# Reading a nanobody interface with a DUF3253 protein

Target, a DUF3253 domain-containing protein from Pseudomonadota: MSQESEGHAPETIEQAILDLLTRREPGRTVSPMDVARALGSDHPDDWGPLMQPVRRAAVKLMKEGRLVITRKGRPVDPDDFRGVYRLSLPSDASPDDQGAGNSASV

Starting binder, a 119-residue nanobody (VHH): EVQLVESGGGVVQPGGSLRLSCAASGFTLGPLVMYWYRQAAGIERELIASISSSGIIYYVDSVKGRFTISRDNSENTMYLQMNSLRAEDTGLYYCATIIFRGGEARLVWGQGTLVTVSS

The site takes in the target's helical K63 and E64, the following G65 and R66, strand residue V68, the P75–P78 loop, and a stretch from P90 to P95. The binder meets K63–R66 mainly with CDR1 and CDR2, V68 and the loop with CDR3, and P90–P95 mostly with its framework. Numbering is sequential along each chain, with no antibody scheme applied.

Nothing here is measured: structures and binding outcomes alike are computational predictions. Each step makes one mutation in the best design so far.

## Step 1: V33T

Assuming the V33T variant were built, would it be expected to beat the starting design at binding the target?

Prediction: Probably not; it would fall short. In CDR1, V33 rests against target K63 and G65. Threonine swaps a methyl for a hydroxyl, which may suit this contact poorly, but the variant has no reliable pose to check.

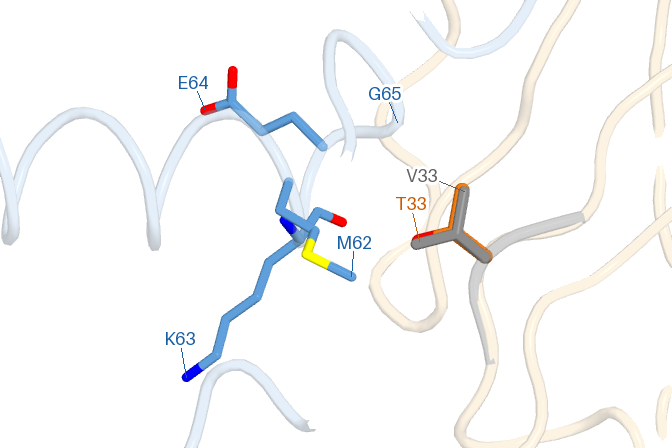
V33T laid onto the earlier design's pose, with the old side chain gray, the new one orange, and target M62, K63, E64 and G65 blue. Throughout, dashed lines are the polar contacts of just the one model drawn; only those that persist from model to model count as bonds in the text.

## Step 2: V108A

Say we engineer V108A into the binder. Gain, loss, or no real change in predicted binding?

Prediction: Loss. V108 in CDR3 has no steady contact with the target, and the variant cannot be placed with confidence, so contacts do not explain the result. Valine may help support the binder's own loop.

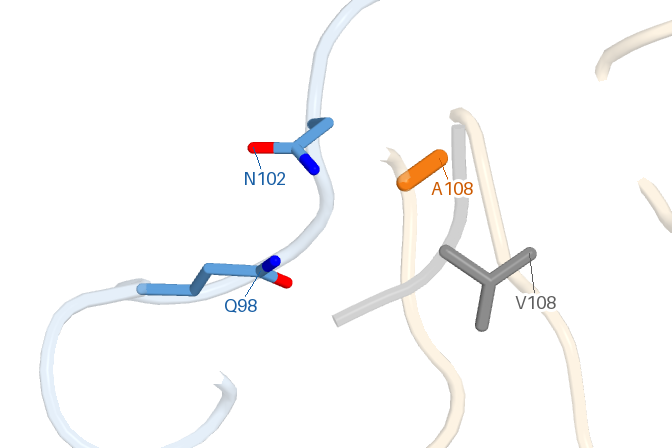
V108A, shown with target Q98 and N102.

## Step 3: F100V

Does F100V improve the binder's predicted affinity?

Prediction: No, affinity drops. F100 in CDR3 lies against target V76, D77 and P78. The variant's pose is uncertain, but a short valine probably cannot cover this stretch of loop as a broad aromatic ring does.

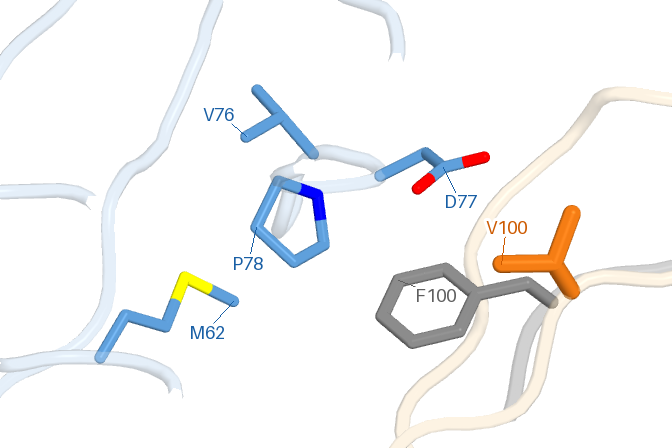
F100V, shown with target M62, V76, D77 and P78.

## Step 4: Y58L

How does Y58L stack up against the starting design on modelled binding?

Prediction: Far ahead of it. Both side chains at this CDR2 position pack against target R66, but the pose shifts: binder W109 gains contact with target A93 and S94, while binder Y37 loses target S91. The smaller leucine may fit arginine's hydrocarbon stem in a way that lets the framework settle better. Y58L is carried forward.

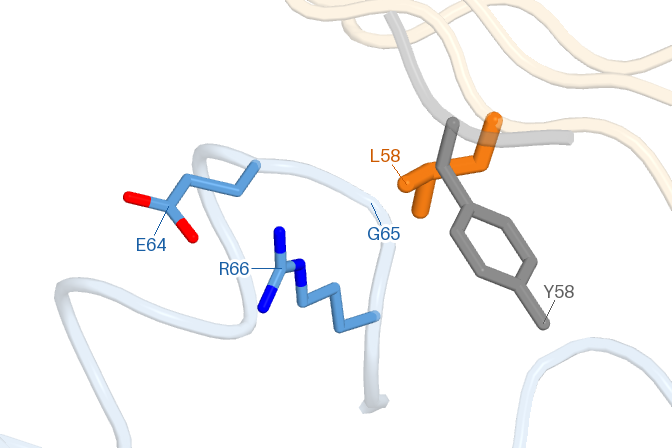
Y58L, shown with target E64, G65 and R66.

## Step 5: R106N

If the R106N variant were built, would it be expected to outbind the best design so far?

Prediction: Probably not; it would fall short. R106 in CDR3 has no consistent partner on the target, whereas asparagine hydrogen-bonds to target R74. The contacts leave the loss unexplained, and show that an added hydrogen bond need not be a net benefit.

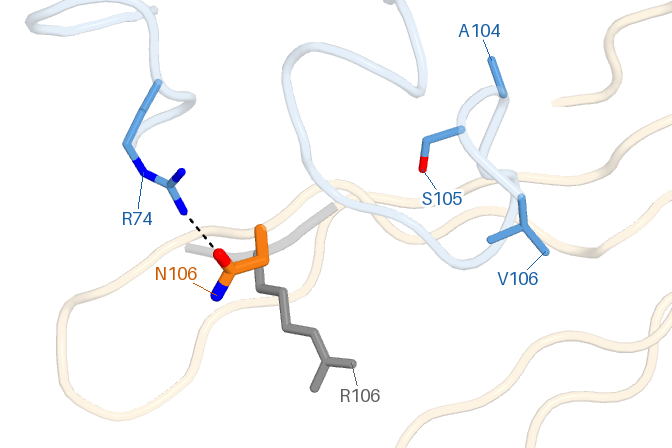
Binder mutation R106N, shown with target R74, A104, S105 and V106.

## Step 6: L58A

Say we put L58A into the binder. Does predicted binding rise, fall or hold?

Prediction: It falls sharply. Alanine gives up leucine's contact with target R66, and the pose moves. Binder R45 loses target P95, and binder W109 loses both S94 and P95. Position 58 seems to need enough bulk to reach R66 and keep the framework seated.

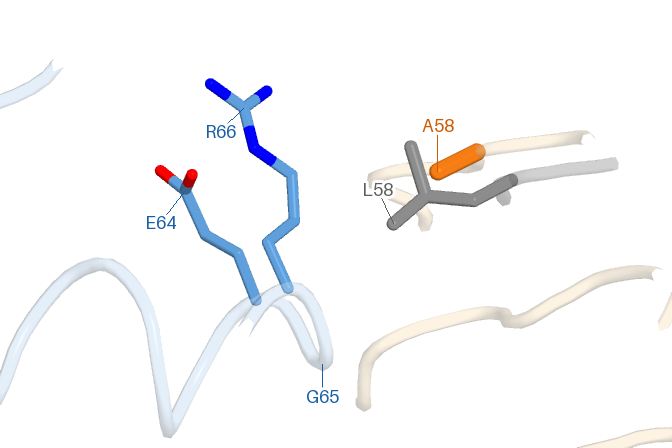
L58A, shown with target E64, G65 and R66.

## Step 7: L58N

Can L58N be expected to improve affinity for the target?

Prediction: No, affinity drops. Asparagine trades leucine's packing against target R66 for a hydrogen bond to the backbone of target E64. The two side chains are similar in size, which suggests that nonpolar character matters here as well as reach.

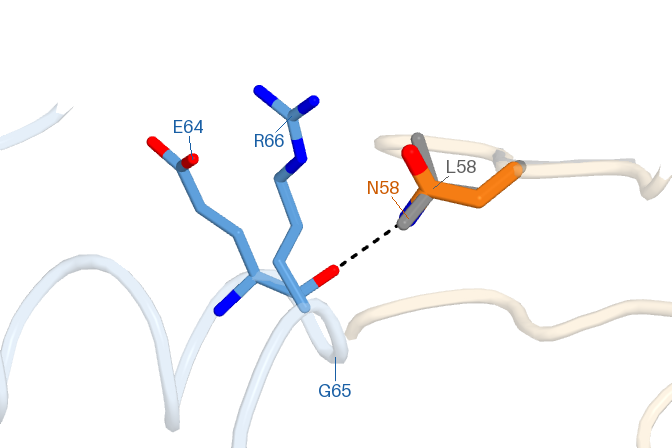
L58N, shown with target E64, G65 and R66.

## Step 8: R106D

How does R106D compare with the best design so far on computed binding?

Prediction: Roughly level. Neither arginine nor aspartate keeps a contact with the target, which fits the tolerance of a charge reversal. Losing the positive charge is therefore an unlikely explanation for the R106N result. The binder keeps R106.

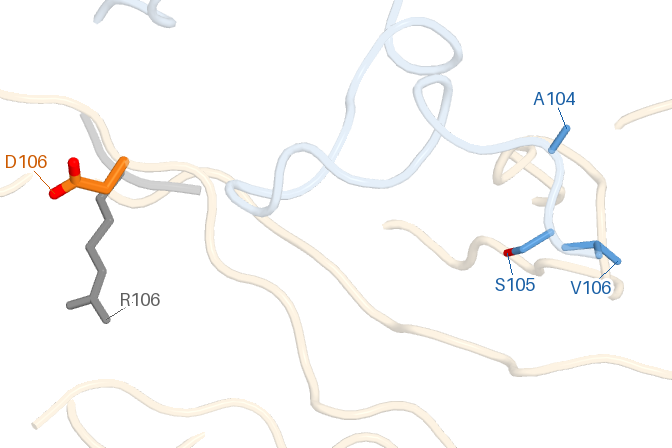
Binder mutation R106D, shown with target A104, S105 and V106.

## Step 9: I56Y

Assuming I56Y were made, would its predicted binding beat that of the best design so far?

Prediction: Probably not; it would trail. I56 in CDR2 leans on target E64. Tyrosine keeps that contact and adds both packing and a hydrogen bond with target R66, so the contacts alone do not explain the loss. The ring may disturb how R66 meets binder L58.

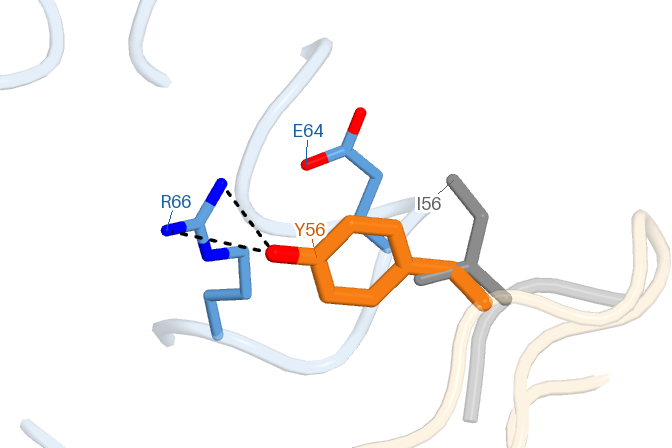
I56Y, shown with target E64 and R66.

## Step 10: A105L

Suppose we introduce A105L. Gain, loss, or no real change in modelled binding?

Prediction: A large loss. A105 in CDR3 sits against target P75 and V76, and the leucine variant has no dependable pose. A likely reading is that the two loops approach too closely to admit the larger side chain.

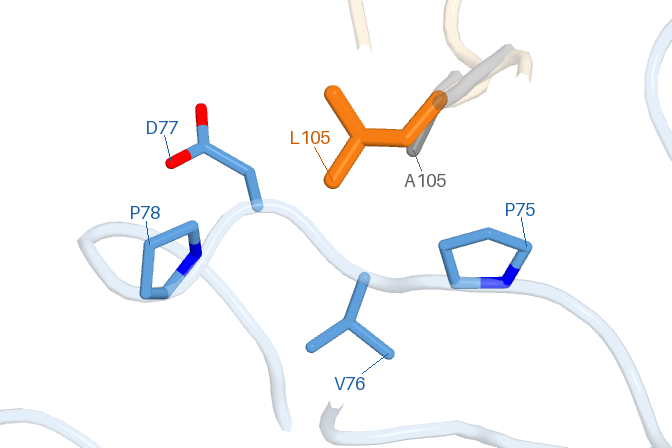
A105L laid onto the earlier design's pose, with target P75, V76, D77 and P78.

## Step 11: S52I

Does S52I raise the computed affinity for the target?

Prediction: No, affinity drops steeply. The small S52 in CDR2 is tucked against target E64. With isoleucine, no bound arrangement emerges with confidence; its branched, nonpolar bulk may not fit beside the target's helix.

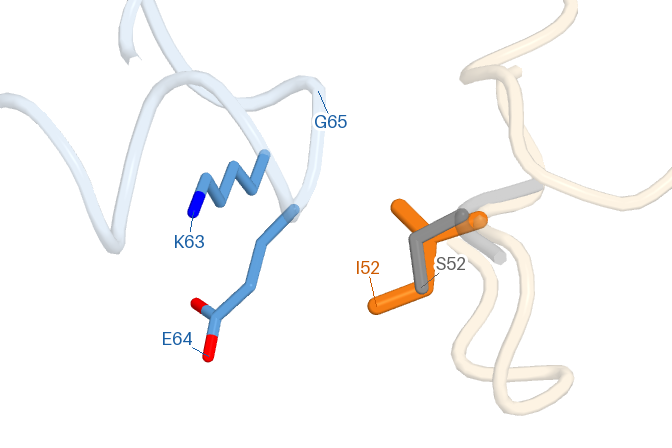
S52I, shown with target K63, E64 and G65.

## Step 12: A105G

Where does A105G stand against the best design so far on predicted binding?

Prediction: Ahead of it. Alanine's packing against target P75 and V76 gives way to a backbone-to-backbone hydrogen bond with P75. The pose adjusts, and binder G103 forms another such bond with target D77. Removing the methyl probably gives CDR3 the room and flexibility to pair with the target's main chain. A105G is carried forward with Y58L.

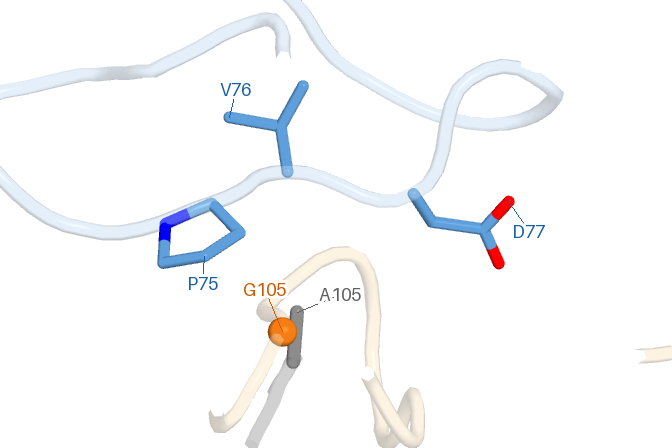
A105G, shown with target P75, V76 and D77.

## Step 13: E104I

If E104I were built, would it be expected to bind better than the best design so far?

Prediction: Probably not; they would be even. E104 in CDR3 only grazes target R74, P75 and D77, and isoleucine likewise brushes R74 and P75. Neither appears to contribute much in this pose, and the binder retains E104.

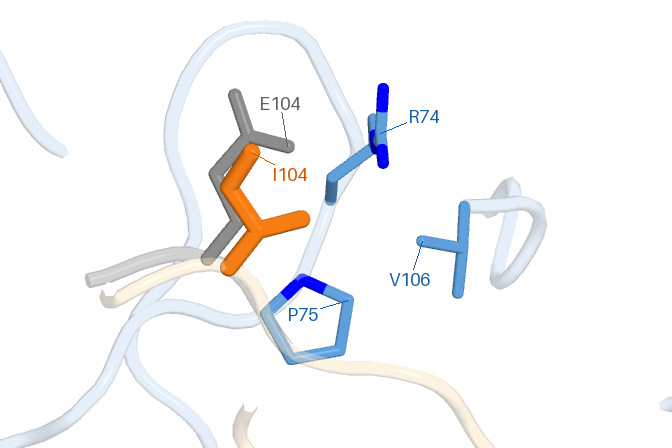
E104I, shown with target R74, P75 and V106.

## Step 14: I56R

Say we engineer I56R into the binder. Is predicted binding stronger, weaker or unchanged?

Prediction: Weaker. Arginine preserves the packing against target E64 and adds a salt bridge to it, but also brings positive charge close to target R66. That repulsion, along with the cost of stripping water from charged groups, may outweigh the attraction.

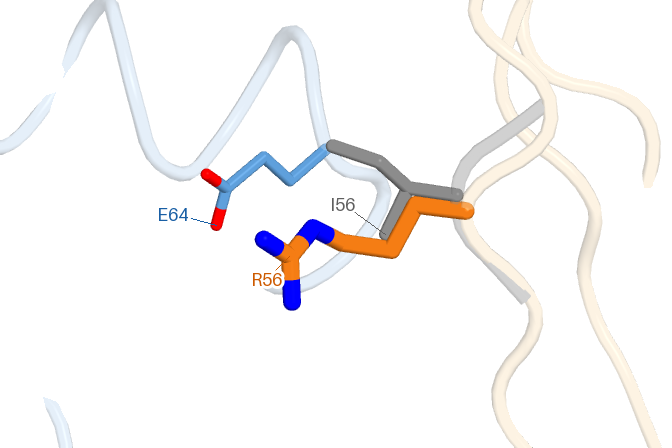
I56R, shown with target E64.

## Step 15: S52T

Is S52T expected to improve the binder's affinity?

Prediction: No, affinity drops greatly. Threonine touches target E64 as serine does, but nearby binder I56 loses its own contact with E64. Taken with S52I, this suggests that a branched side chain crowds position 52, even when it adds only a methyl.

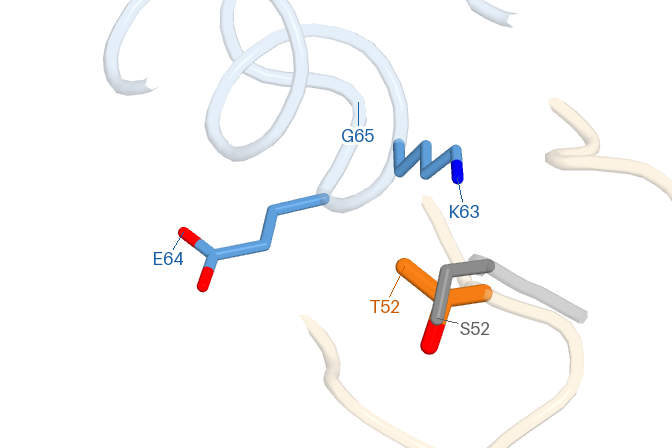
S52T, shown with target K63, E64 and G65.

## Step 16: I56M

How does I56M stack up against the best design so far on modelled binding?

Prediction: Roughly level. The pose changes, but methionine lies against target E64 as isoleucine does. Given the tyrosine and arginine results, a medium-sized nonpolar side chain seems to suit this position. The binder keeps I56.

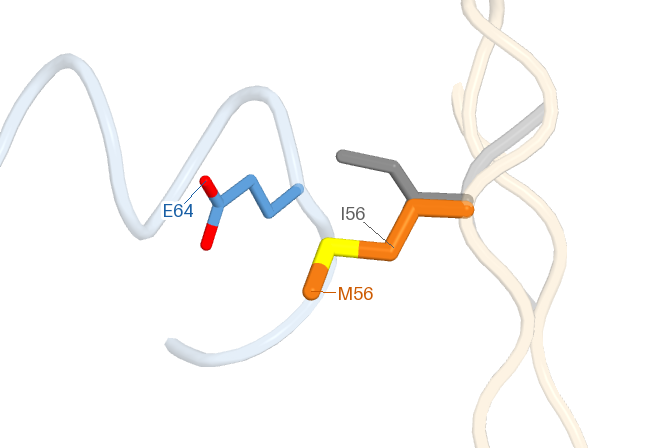
I56M, shown with target E64.

## Step 17: V108T

Assuming V108T were made, would it surpass the best design so far in predicted binding?

Prediction: Probably not; the two would be even. Neither residue engages the target steadily. Threonine shares the branched shape of valine that alanine lacks, so shape may matter within the binder itself. V108 stays.

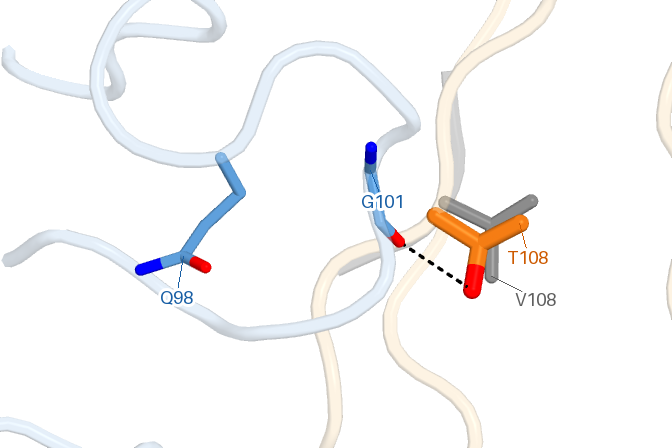
V108T, shown with target Q98 and G101.

## Step 18: G105M

Suppose the binder carries G105M. Gain, loss, or no real change in computed binding?

Prediction: A large loss. Glycine's backbone hydrogen-bonds to that of target P75, while the methionine variant cannot be positioned reliably. As with leucine here, a bulky side chain probably holds the two main chains apart.

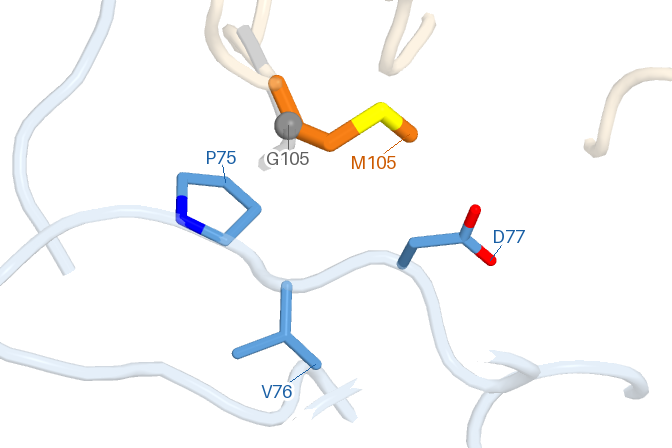
G105M, shown with target P75, V76 and D77.

## Step 19: L107W

Does L107W improve predicted affinity for the target?

Prediction: Yes, affinity improves. In the best design so far, L107 in CDR3 only skims target A93 and Q98. With a shift in pose, tryptophan packs against target P75 and A93. Its broad ring appears to bridge two parts of the site, and aromatic faces often pair well with proline. L107W is kept.

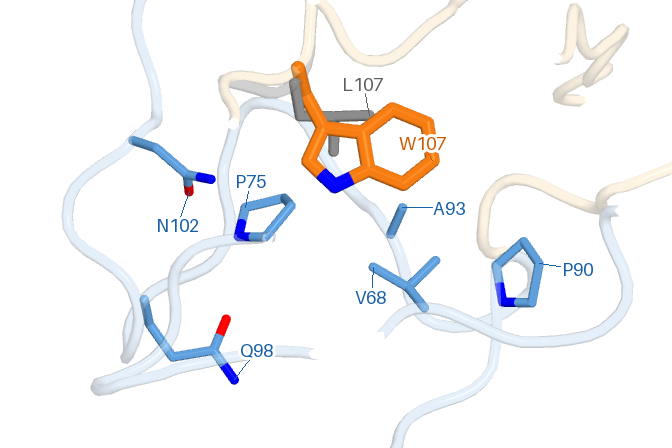
L107W, shown with target V68, P75, P90, A93, Q98 and N102.

## The resulting design

The best design overall is Y58L/A105G/L107W. It is predicted to bind far better than the start, and its interface is modelled with confidence.

Its sequence: EVQLVESGGGVVQPGGSLRLSCAASGFTLGPLVMYWYRQAAGIERELIASISSSGIILYVDSVKGRFTISRDNSENTMYLQMNSLRAEDTGLYYCATIIFRGGEGRWVWGQGTLVTVSS

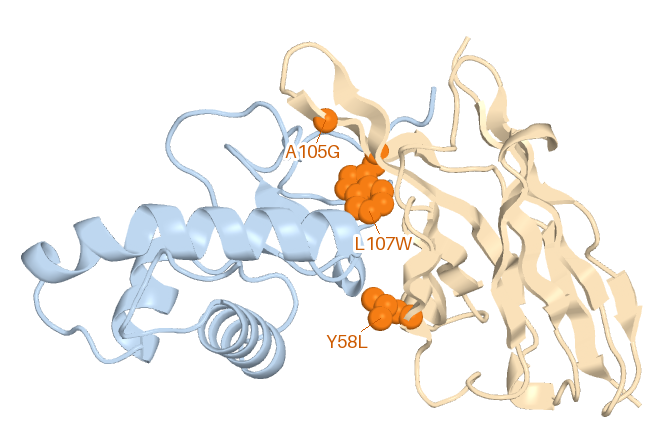
The whole final complex, with the target pale blue, the binder pale orange, and side chains that differ from the start as orange spheres.

## What this target wants from a binder

In CDR2, the predictions favor a close fit around target E64 and R66: a small serine at binder position 52, isoleucine or methionine at 56, and leucine at 58. In CDR1, they prefer valine to threonine at 33, against target K63 and G65.

In CDR3, they favor glycine at 105, with the backbones of binder G103 and G105 bonding to target D77 and P75, respectively. Large aromatics suit the flanks: binder F100 covers target M62 and V76–P78, and binder W107 spans target P75 and A93. Position 108 accepts valine or threonine. Binder E104 and R106 each tolerate a change in charge when tested, though in the final model E104 forms a salt bridge with target R74 and R106 touches target V106, so that freedom may not persist.

The modelled interface also rests on binder I98 against target V68 and P75, and on framework residues Y35, Y37, R45, L47 and W109 along target P90–P95. No step tests alternatives at these positions.

The predictions argue against branching at binder position 52, bulk at 105, trimming 58 or 108 to alanine, and replacing the ring at 100 with valine. They also discourage adding polar contacts for their own sake: L58N, I56Y, I56R and R106N each gain a hydrogen bond or salt bridge, yet each is predicted to weaken binding.